User: What surface does this nanobody cover on its target, the tol-pal system-associated acyl-CoA thioesterase from Hoeflea?

Target: MKETLAGELAGNGHRLMQRVYYEDTDFSGVVYHARYLHFLERGRTDFLRCLGINQSELAGGDGDGLAFVVYHIDITFRAAARMDDILEIKTEPARLTGVRLVLDQKIVCNDKELIDATVTVATVDRQGRLTRMPKDTAHMFGF

Starting binder: QVQLQESGGGLVQPGGSLRLSCAASGTTISKSTMGWYRQAPGKERELVASINFLGKTIYAESVEGRFTISRDNVKNTLYLQMNSLKPEDTAMYYCRDFTRGSWGQGTQVTVSS

Co-folded model of the target and the binder:
């Protein structure tokens, strides 16, 4: 049982710890800006695991076949991270409107905000068509 | 392994009250979506009330205003306060941990004069 790698539900959402490795940095010595999108995605994936929503089983086609796809990201890069930094990735449900779920995410290091993001995901069926999130699933997200 | 144990069911007259309890182990109810379902003979199991990890609640229309779901995070116990009971509320009541997909064994509530 390796619970030290998993995130946890905290406050009004979720947090996940992420160490920065050499491959995350570019020649400038800081994390390449696109890597923050990967860190944010890991936060969202682990949030769903903490809620009991298993994306691999949903996408695997048992039952209705439900998946979450990123529709839009609004991201602000406030400060840089460096190799060996320990990042705290925070995810909080913001709102649910029809077929779209909005999540607020932040990345923090040593109490300093590095990244602010608003991520809109859409729910889709096995054919990739927009579909309404089931009521039970919405409730599990905190709605 | 999650274990959910319901108690508090029984026979009650119309208009009466009961409080159901669900003691949980192997899960932390404050970090889960928890709920109560009921099943009358010959009918499908239906949601009665649920409470998510943020403490927000949902009630079936048929019980809203009469039933209250709550939890005690110290005792790791889920409750259903049932007031103004009607014969239509007669059913086996089940506790569910949505997050783990687990069910309790159920407790019978019978509303009869």
């Amino acid at each position: 049982m390796k619970e030290t790698l998993a995130g946890e539900l905290a406050g009004n959402g979720h947090r996940l710890m992420q160490r920065v490795y050499y491959e995350d940095t570019d020649f400038s010595g800081v994390v390449y800006h696109a890597r923050y999108l990967h860190f944010l995605e890991r936060g969202r994936t682990d949030f769903l695991r903490c809620l009991g929503i298993n994306q691999s089983e949903l996408a695997g086609g048992d039952g209705d076949g439900l998946a979450f796809v990123v529709y839009h990201i609004d991201i602000t890069f406030r400060a840089a991270a460096r190799m060996d930094d320990i990042l705290e990735i925070k995810t909080e449900p913001a709102r649910l409107t029809g077929v779209r779920l909005v999540l607020d995410q932040k990345i923090v290091c040593n109490d300093k905000e590095l990244i602010d993001a608003t991520v809109t995901v859409a729910t889709v069926d096995r054919q990739g068509r927009l579909t309404r999130m089931p009521k039970d699933t919405a409730h599990m997200f905190g709605f | 392994q999650v274990q959910l144990q319901e108690s508090g069911g029984g026979l009650v007259q119309p208009g009466g009250s009961l409080r159901l309890s669900c003691a949980a182990s192997g899960t932390t109810i404050s970090k889960s979506t928890m709920g109560w379902y009921r099943q009358a003979p010959g009918k499908e199991r239906e949601l009665v009330a649920s409470i998510n990890f943020l403490g927000k609640t949902i009630y079936a229309e048929s019980v809203e205003g009469r039933f209250t779901i709550s939890r005690d995070n110290v005792k790791n116990t889920l409750y259903l306060q049932m007031n103004s009971l009607k014969p239509e509320d007669t059913a086996m009541y089940y506790c569910r941990d949505f997050t783990r997909g687990s069910w309790g064994q159920g407790t019978q509530v019978t509303v009869s004069s």

Reply: It covers a patch where the target's C-terminal helix, carrying Asp136, His139 and Met140, meets the helix carrying Phe47 and Leu51. The target's Leu9, Asn12 and Gly142 lie alongside. Numbering is sequential along each chain, with no antibody scheme. All structures and binding effects here are computed predictions, not measurements.

User: The first trial is Gly101Lys in CDR3, where the glycine has no steady contact with the target. What happens to affinity?

Reply: Predicted affinity rises. Lys101 forms a salt bridge with the target's Glu57, probably because its long, positive side chain reaches a charge that glycine leaves unused. This becomes the baseline, the design that edits are made on and compared with.

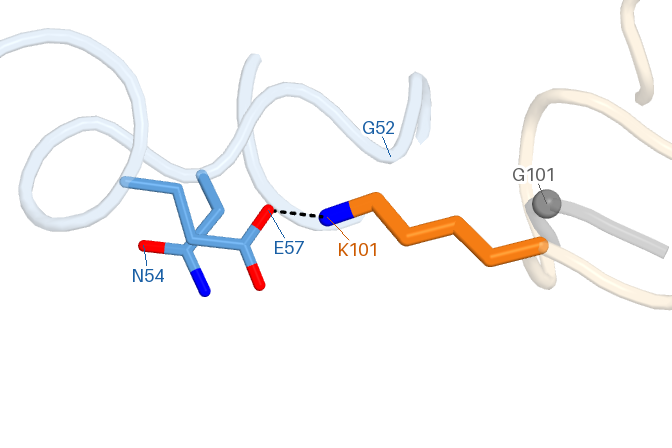
Gly101Lys near the target's Gly52, Asn54 and Glu57, with the old side chain gray, the new one orange and target residues blue. Only one of the repeated predictions is pictured each time, with dashes for its possible hydrogen bonds; the text goes by what most predictions agree on, which may be fewer bonds.

User: Predict the outcome of Leu54Ile/Thr99Gly. In CDR2, Leu54 rests against the target's Asn12 and Gly142. In CDR3, Thr99 touches the target's Leu51 and hydrogen-bonds to its backbone.

Reply: Complex formation is predicted to be favoured. Ile54 keeps the same partners, while Gly99 gives up the hydrogen bond and only grazes the target. Binder Thr33, Phe53 and Phe98 gain contact with target His139, Asn12 and Asp136, respectively. The loops may settle more closely, though neither edit can be credited alone. Both join the baseline.

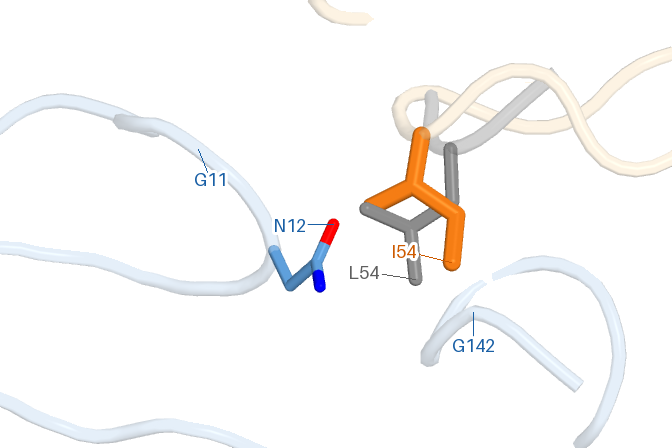
Leu54Ile beside the target's Gly11, Asn12 and Gly142.

User: Ser50 in CDR2 hydrogen-bonds to the target's His139. Would Ser50Val be a stronger or weaker candidate?

Reply: Much weaker, by prediction, and the binder can no longer be placed reliably. Valine removes the hydroxyl and adds a branch, either of which could upset the fit at His139. Ser50 stays.

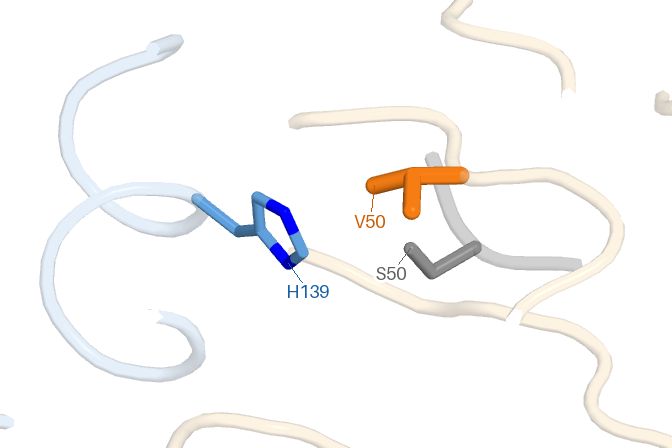
Ser50Val next to the target's His139.

User: Phe98 in CDR3 lies against the target's Asp136 and Met140. After Phe98His, does the binder bind more or less avidly?

Reply: Far less avidly, the predictions say. His98 touches only Met140. CDR2 picks up backbone hydrogen bonds, but binder Thr33 leaves target His139 and Met140, and binder Asn52 loses a hydrogen bond to His139. A smaller, more polar ring probably supports this arrangement poorly. Phe98 stays.

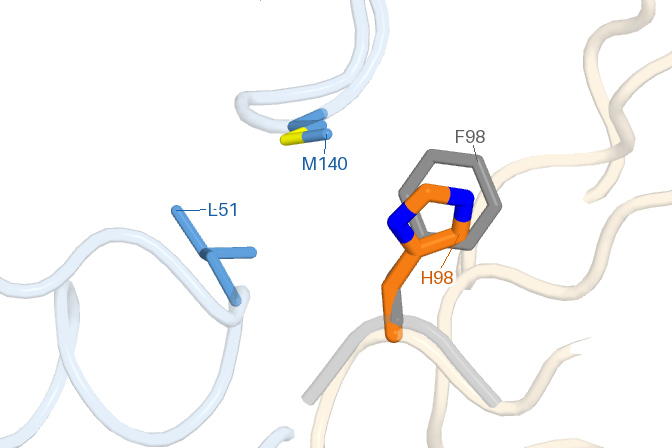
Phe98His near the target's Leu51 and Met140, with the old binder laid onto the new pose.

User: Phe53 in CDR2 touches the target's Leu9, Asn12, Gly13 and Leu51. Does Phe53Trp cost us anything?

Reply: No, it gains predicted binding. Trp53 keeps those partners, adds the target's Phe47, Pro93, Phe141 and Gly142, and hydrogen-bonds to the backbone of its Met140. The larger indole appears to fill a mostly hydrophobic pocket more completely, while offering an NH that phenylalanine lacks. Trp53 enters the baseline.

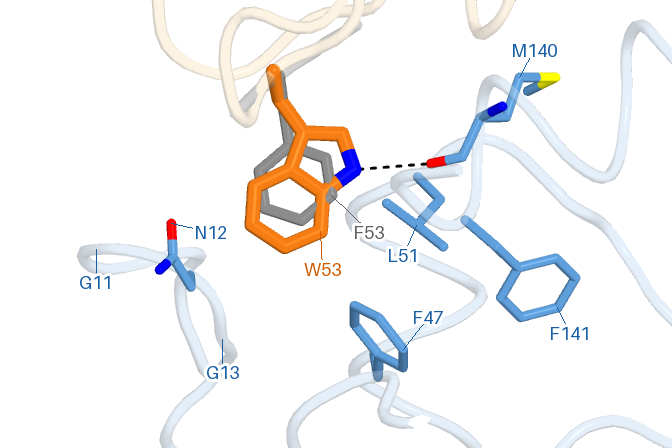
Phe53Trp among the target's Asn12, Gly13, Phe47, Leu51, Met140 and Phe141.

User: Is Asn52Ala/Phe98Ile bad news? Asn52 in CDR2 hydrogen-bonds to the side chain and backbone of the target's His139 and touches its Gly142. Phe98 still meets target Asp136 and Met140.

Reply: Yes, very bad news for predicted binding. Ala52 still touches His139 and bonds to it through its own backbone, while Ile98 meets only Asp136. Despite new contacts from binder Lys56 and Arg100, Trp53 loses target Phe47 and Pro93, and the baseline's salt bridge from binder Lys31 to target Glu8 breaks. Losing either the amide or the ring could be responsible. Neither edit is kept.

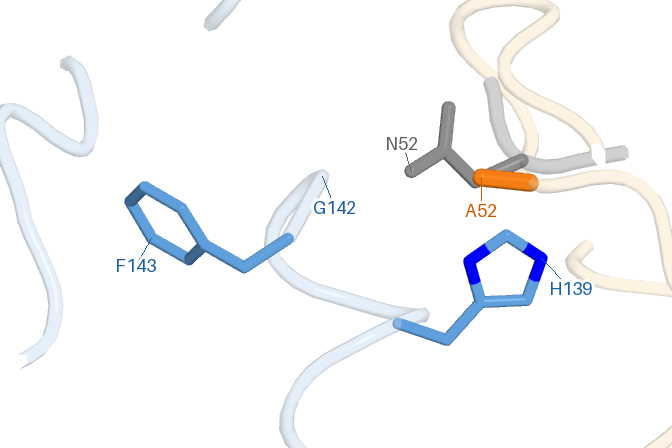
Asn52Ala beside the target's His139, Gly142 and Phe143.

User: Thr33 in CDR1 sits against the target's His139 and Met140, while Gly99 skims its Leu51, Gly52 and Met140. What does Thr33Ser/Gly99Tyr do to affinity?

Reply: Predicted affinity falls sharply. Ser33 hardly reaches Met140, and Tyr99 lies against the target's Arg49 and Cys50. Binder Asn52 and Trp53 both lose contacts. A missing methyl or a bulky new ring might shift the binder, and this trial cannot separate them. The baseline stands.

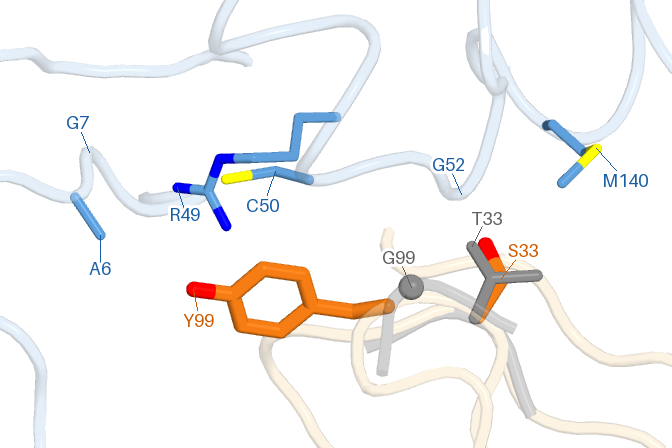
Thr33Ser/Gly99Tyr near the target's Arg49, Cys50, Gly52 and Met140, with the old binder laid onto the new pose.

User: Predict the outcome of Trp53Thr/Ile58Glu. Trp53 fills the pocket, and Ile58 in CDR2 leans on the target's His139.

Reply: Complex formation is predicted to be strongly disfavoured, with no trustworthy pose. Threonine is probably too small for the pocket, although the new negative charge at 58 may contribute. Both edits are dropped.

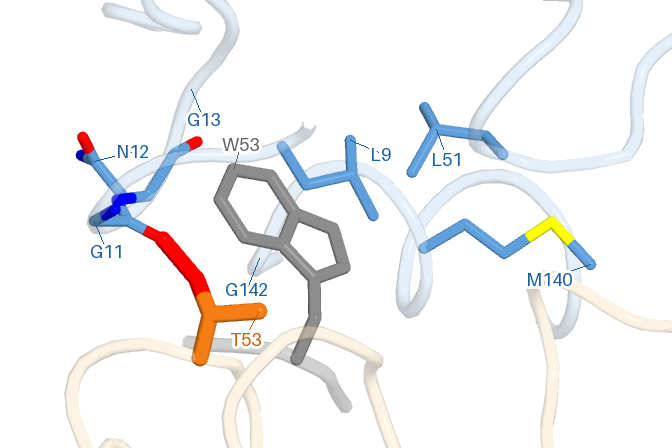
Trp53Thr near the target's Leu9, Asn12, Gly13, Leu51 and Met140.

User: Ile54 covers the target's Asn12 and Gly142. Would Ile54Ala be a stronger or weaker candidate?

Reply: The predictions make it far weaker. Ala54 just brushes the target's Gly11 and Asn12. Binder Thr33, Tyr37 and Leu47 find new contacts, but Ser50 and Asn52 lose hydrogen bonds to target His139, and the Lys31 salt bridge goes. Isoleucine's bulk likely braces CDR2 in position, and it stays.

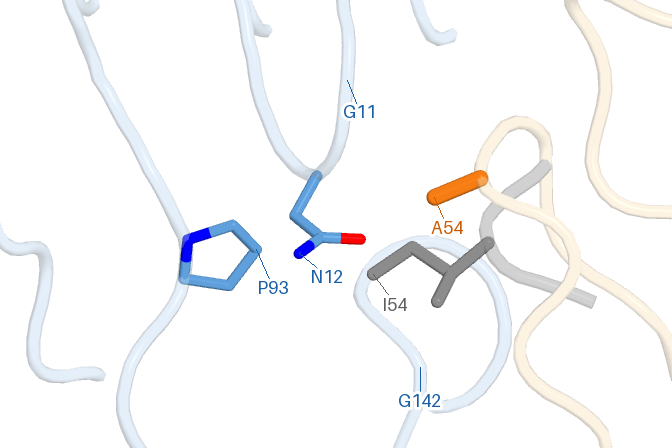
Ile54Ala near the target's Gly11, Asn12, Pro93 and Gly142.

User: Thr57 in CDR2 only grazes the target's His139, and Gly99 has its light contacts around the target's Leu51. Is binding more or less avid after Thr57Leu/Gly99Asn?

Reply: Less avid, as modelled. Leu57 remains marginal, while Asn99 touches Leu51 and hydrogen-bonds to the backbone of the target's Cys50. These contacts don't explain the decline, and either edit could cause it. Neither is carried forward.

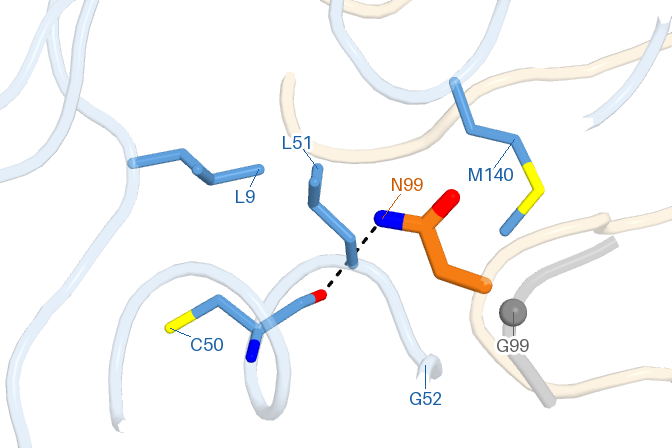
Gly99Asn beside the target's Cys50, Leu51, Gly52 and Met140.

User: Does Thr33Ser alone cost anything, given that Thr33 lies on the target's His139 and Met140?

Reply: Yes, a great deal of predicted binding is lost, and no dependable pose emerges. Serine keeps the hydroxyl, so threonine's methyl likely matters, filling space or fixing the side chain's orientation. This edit could also account for the earlier loss with Gly99Tyr, leaving tyrosine's own effect unknown. Thr33 stays.

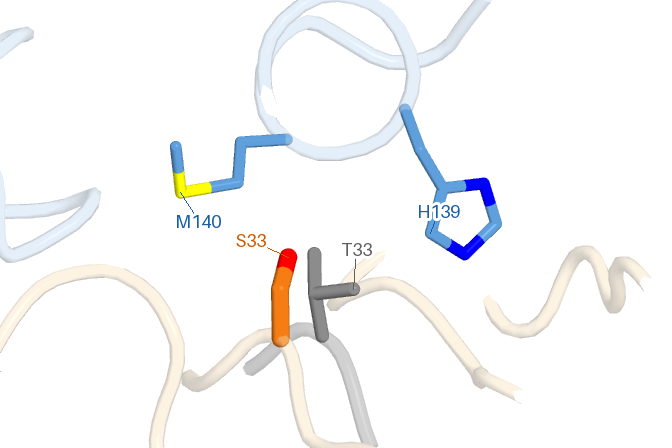
Thr33Ser next to the target's His139 and Met140.

User: Is Thr33Ala/Ile54Asn bad news? Those positions touch the target's His139 and Met140, and its Asn12 and Gly142, respectively.

Reply: Yes, predicted binding suffers badly, and the binder's placement becomes uncertain. Both edits remove nonpolar bulk, which fits the single edits at these positions, but their shares are unknown. The baseline is unchanged.

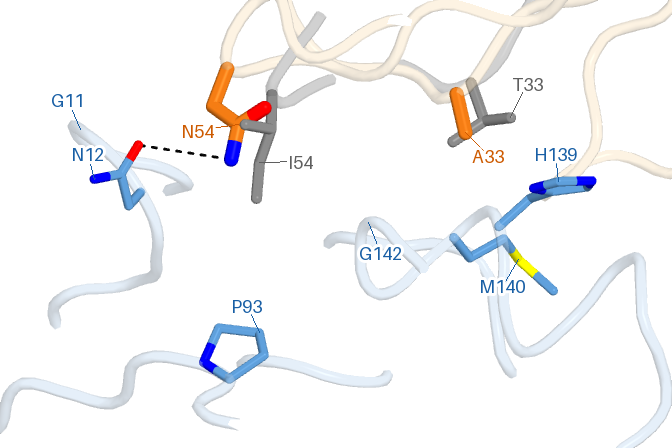
Thr33Ala/Ile54Asn near the target's Asn12, His139, Met140 and Gly142.

User: What happens to affinity with Phe98Arg, replacing the ring that lies on the target's Asp136 and Met140?

Reply: Predicted affinity drops steeply. Arg98 forms a salt bridge with Asp136 and still touches Met140, but binder Thr33 loses target His139 and Trp53 loses target Pro93. Together with the histidine result, this suggests that a nonpolar ring is worth more here than charge pairing. Phe98 remains.

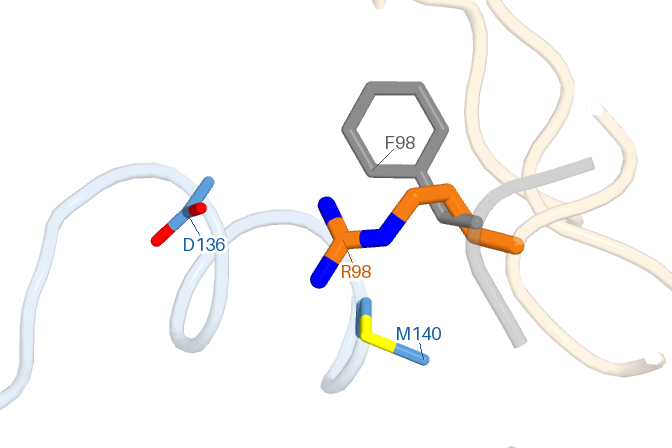
Phe98Arg beside the target's Asp136 and Met140.

User: Predict the outcome of Ser50Ala/Phe98Tyr. Ser50 bonds to the target's His139, and Phe98 meets its Asp136 and Met140.

Reply: The complex is predicted to be heavily disfavoured. Ala50 scarcely touches His139, and Tyr98 keeps only Met140. Binder Trp53, Lys56 and Ile58 gain contacts, but Thr33 loses its partners and Asn52 loses a hydrogen bond to His139. Removing one hydroxyl or adding the other could displace the binder. Both edits are discarded.

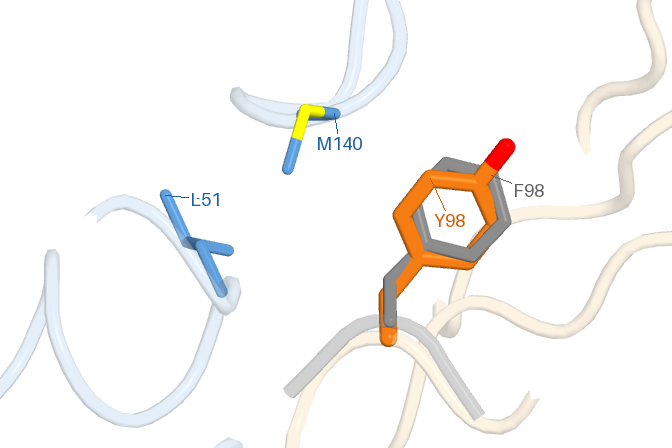
Phe98Tyr near the target's Leu51 and Met140, with the old binder laid onto the new pose.

User: Ile58 rests on the target's His139. Would Ile58Lys be a stronger or weaker candidate?

Reply: Neither; it is predicted to be about equivalent. Lys58 also rests on His139, so its hydrocarbon stem can probably stand in for isoleucine. The baseline keeps Ile58.

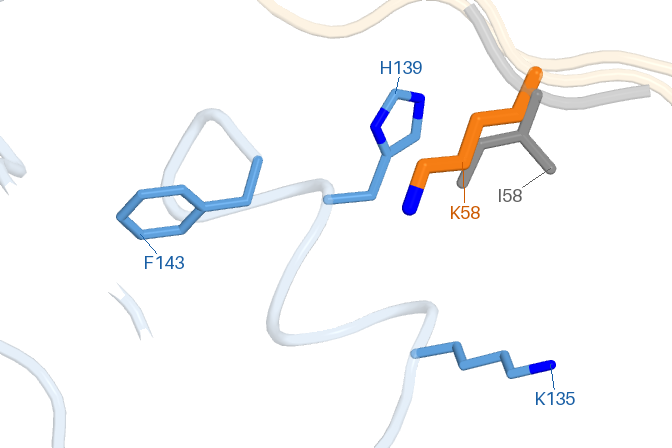
Ile58Lys near the target's Lys135, His139 and Phe143.

User: Is binding more or less avid after Ser50Thr, at the serine that hydrogen-bonds to the target's His139?

Reply: Much less avid, in the model. Thr50 keeps the hydrogen bond and presses against His139, yet binder Thr33 loses that histidine and Trp53 loses target Pro93 and Phe141. Valine is branched too, so crowding is a plausible explanation for both results. Ser50 stays.

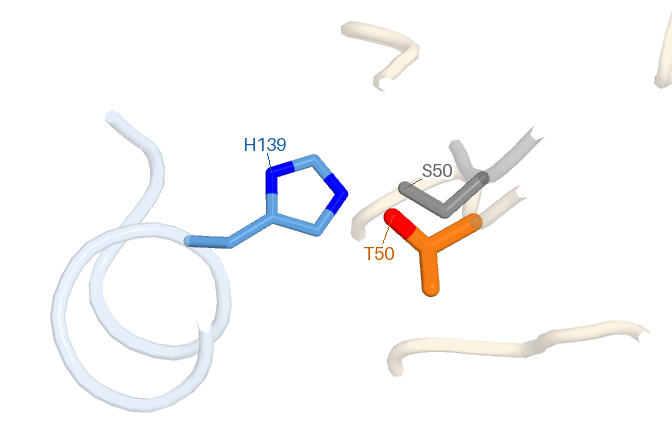
Ser50Thr next to the target's His139.

User: Lys56 in CDR2 only brushes the target's His139 and Gly142. Does Lys56Asn cost anything?

Reply: No, predicted binding holds about level. Asn56 hydrogen-bonds to the backbone of Gly142, but at this peripheral position the bond may merely replace one with water. Lys56 stays.

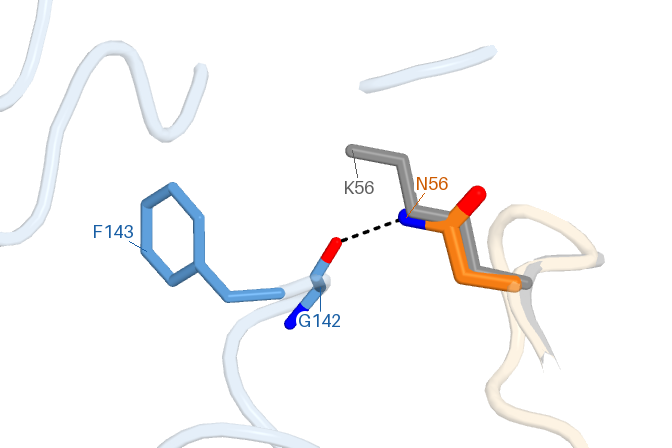
Lys56Asn beside the target's Gly142 and Phe143.

User: Which design comes out best overall?

Reply: The one carrying Phe53Trp/Leu54Ile/Thr99Gly/Gly101Lys. Its predicted binding is far better than the starting binder's, and its interface is modelled with confidence.

Final binder: QVQLQESGGGLVQPGGSLRLSCAASGTTISKSTMGWYRQAPGKERELVASINWIGKTIYAESVEGRFTISRDNVKNTLYLQMNSLKPEDTAMYYCRDFGRKSWGQGTQVTVSS

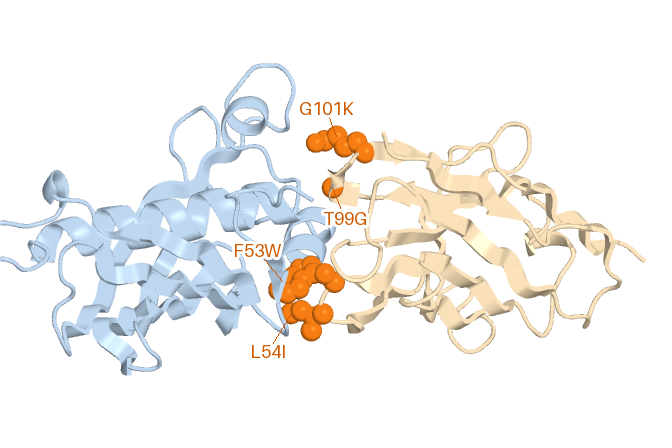
The whole final complex, with the target pale blue, the binder pale orange and side chains that differ from the start as orange spheres.

User: So what does this target want from a binder?

Reply: The predictions favour tryptophan at binder position 53, filling the pocket lined by the target's Leu9, Phe47, Leu51 and Phe141, with a bulky aliphatic neighbour such as Ile54. Around the target's His139 and Met140, they favour a close fit: threonine at 33, a small, unbranched serine at 50 and phenylalanine at 98. Binder Asn52 adds hydrogen bonds there, though it is never edited alone.

At the edge, they favour lysine at 101 opposite the target's Glu57. Binder Lys31 pairs with target Glu8, but its value is untested, and the support for glycine at 99 comes only from paired edits. Positions 56 and 58 tolerate asparagine and lysine, respectively.

The predictions argue against shrinking 33 or 54, branching at 50, and polar or charged replacements at 98. A new hydrogen bond or salt bridge does not appear to repay a disturbed fit around the target's His139 and the pocket.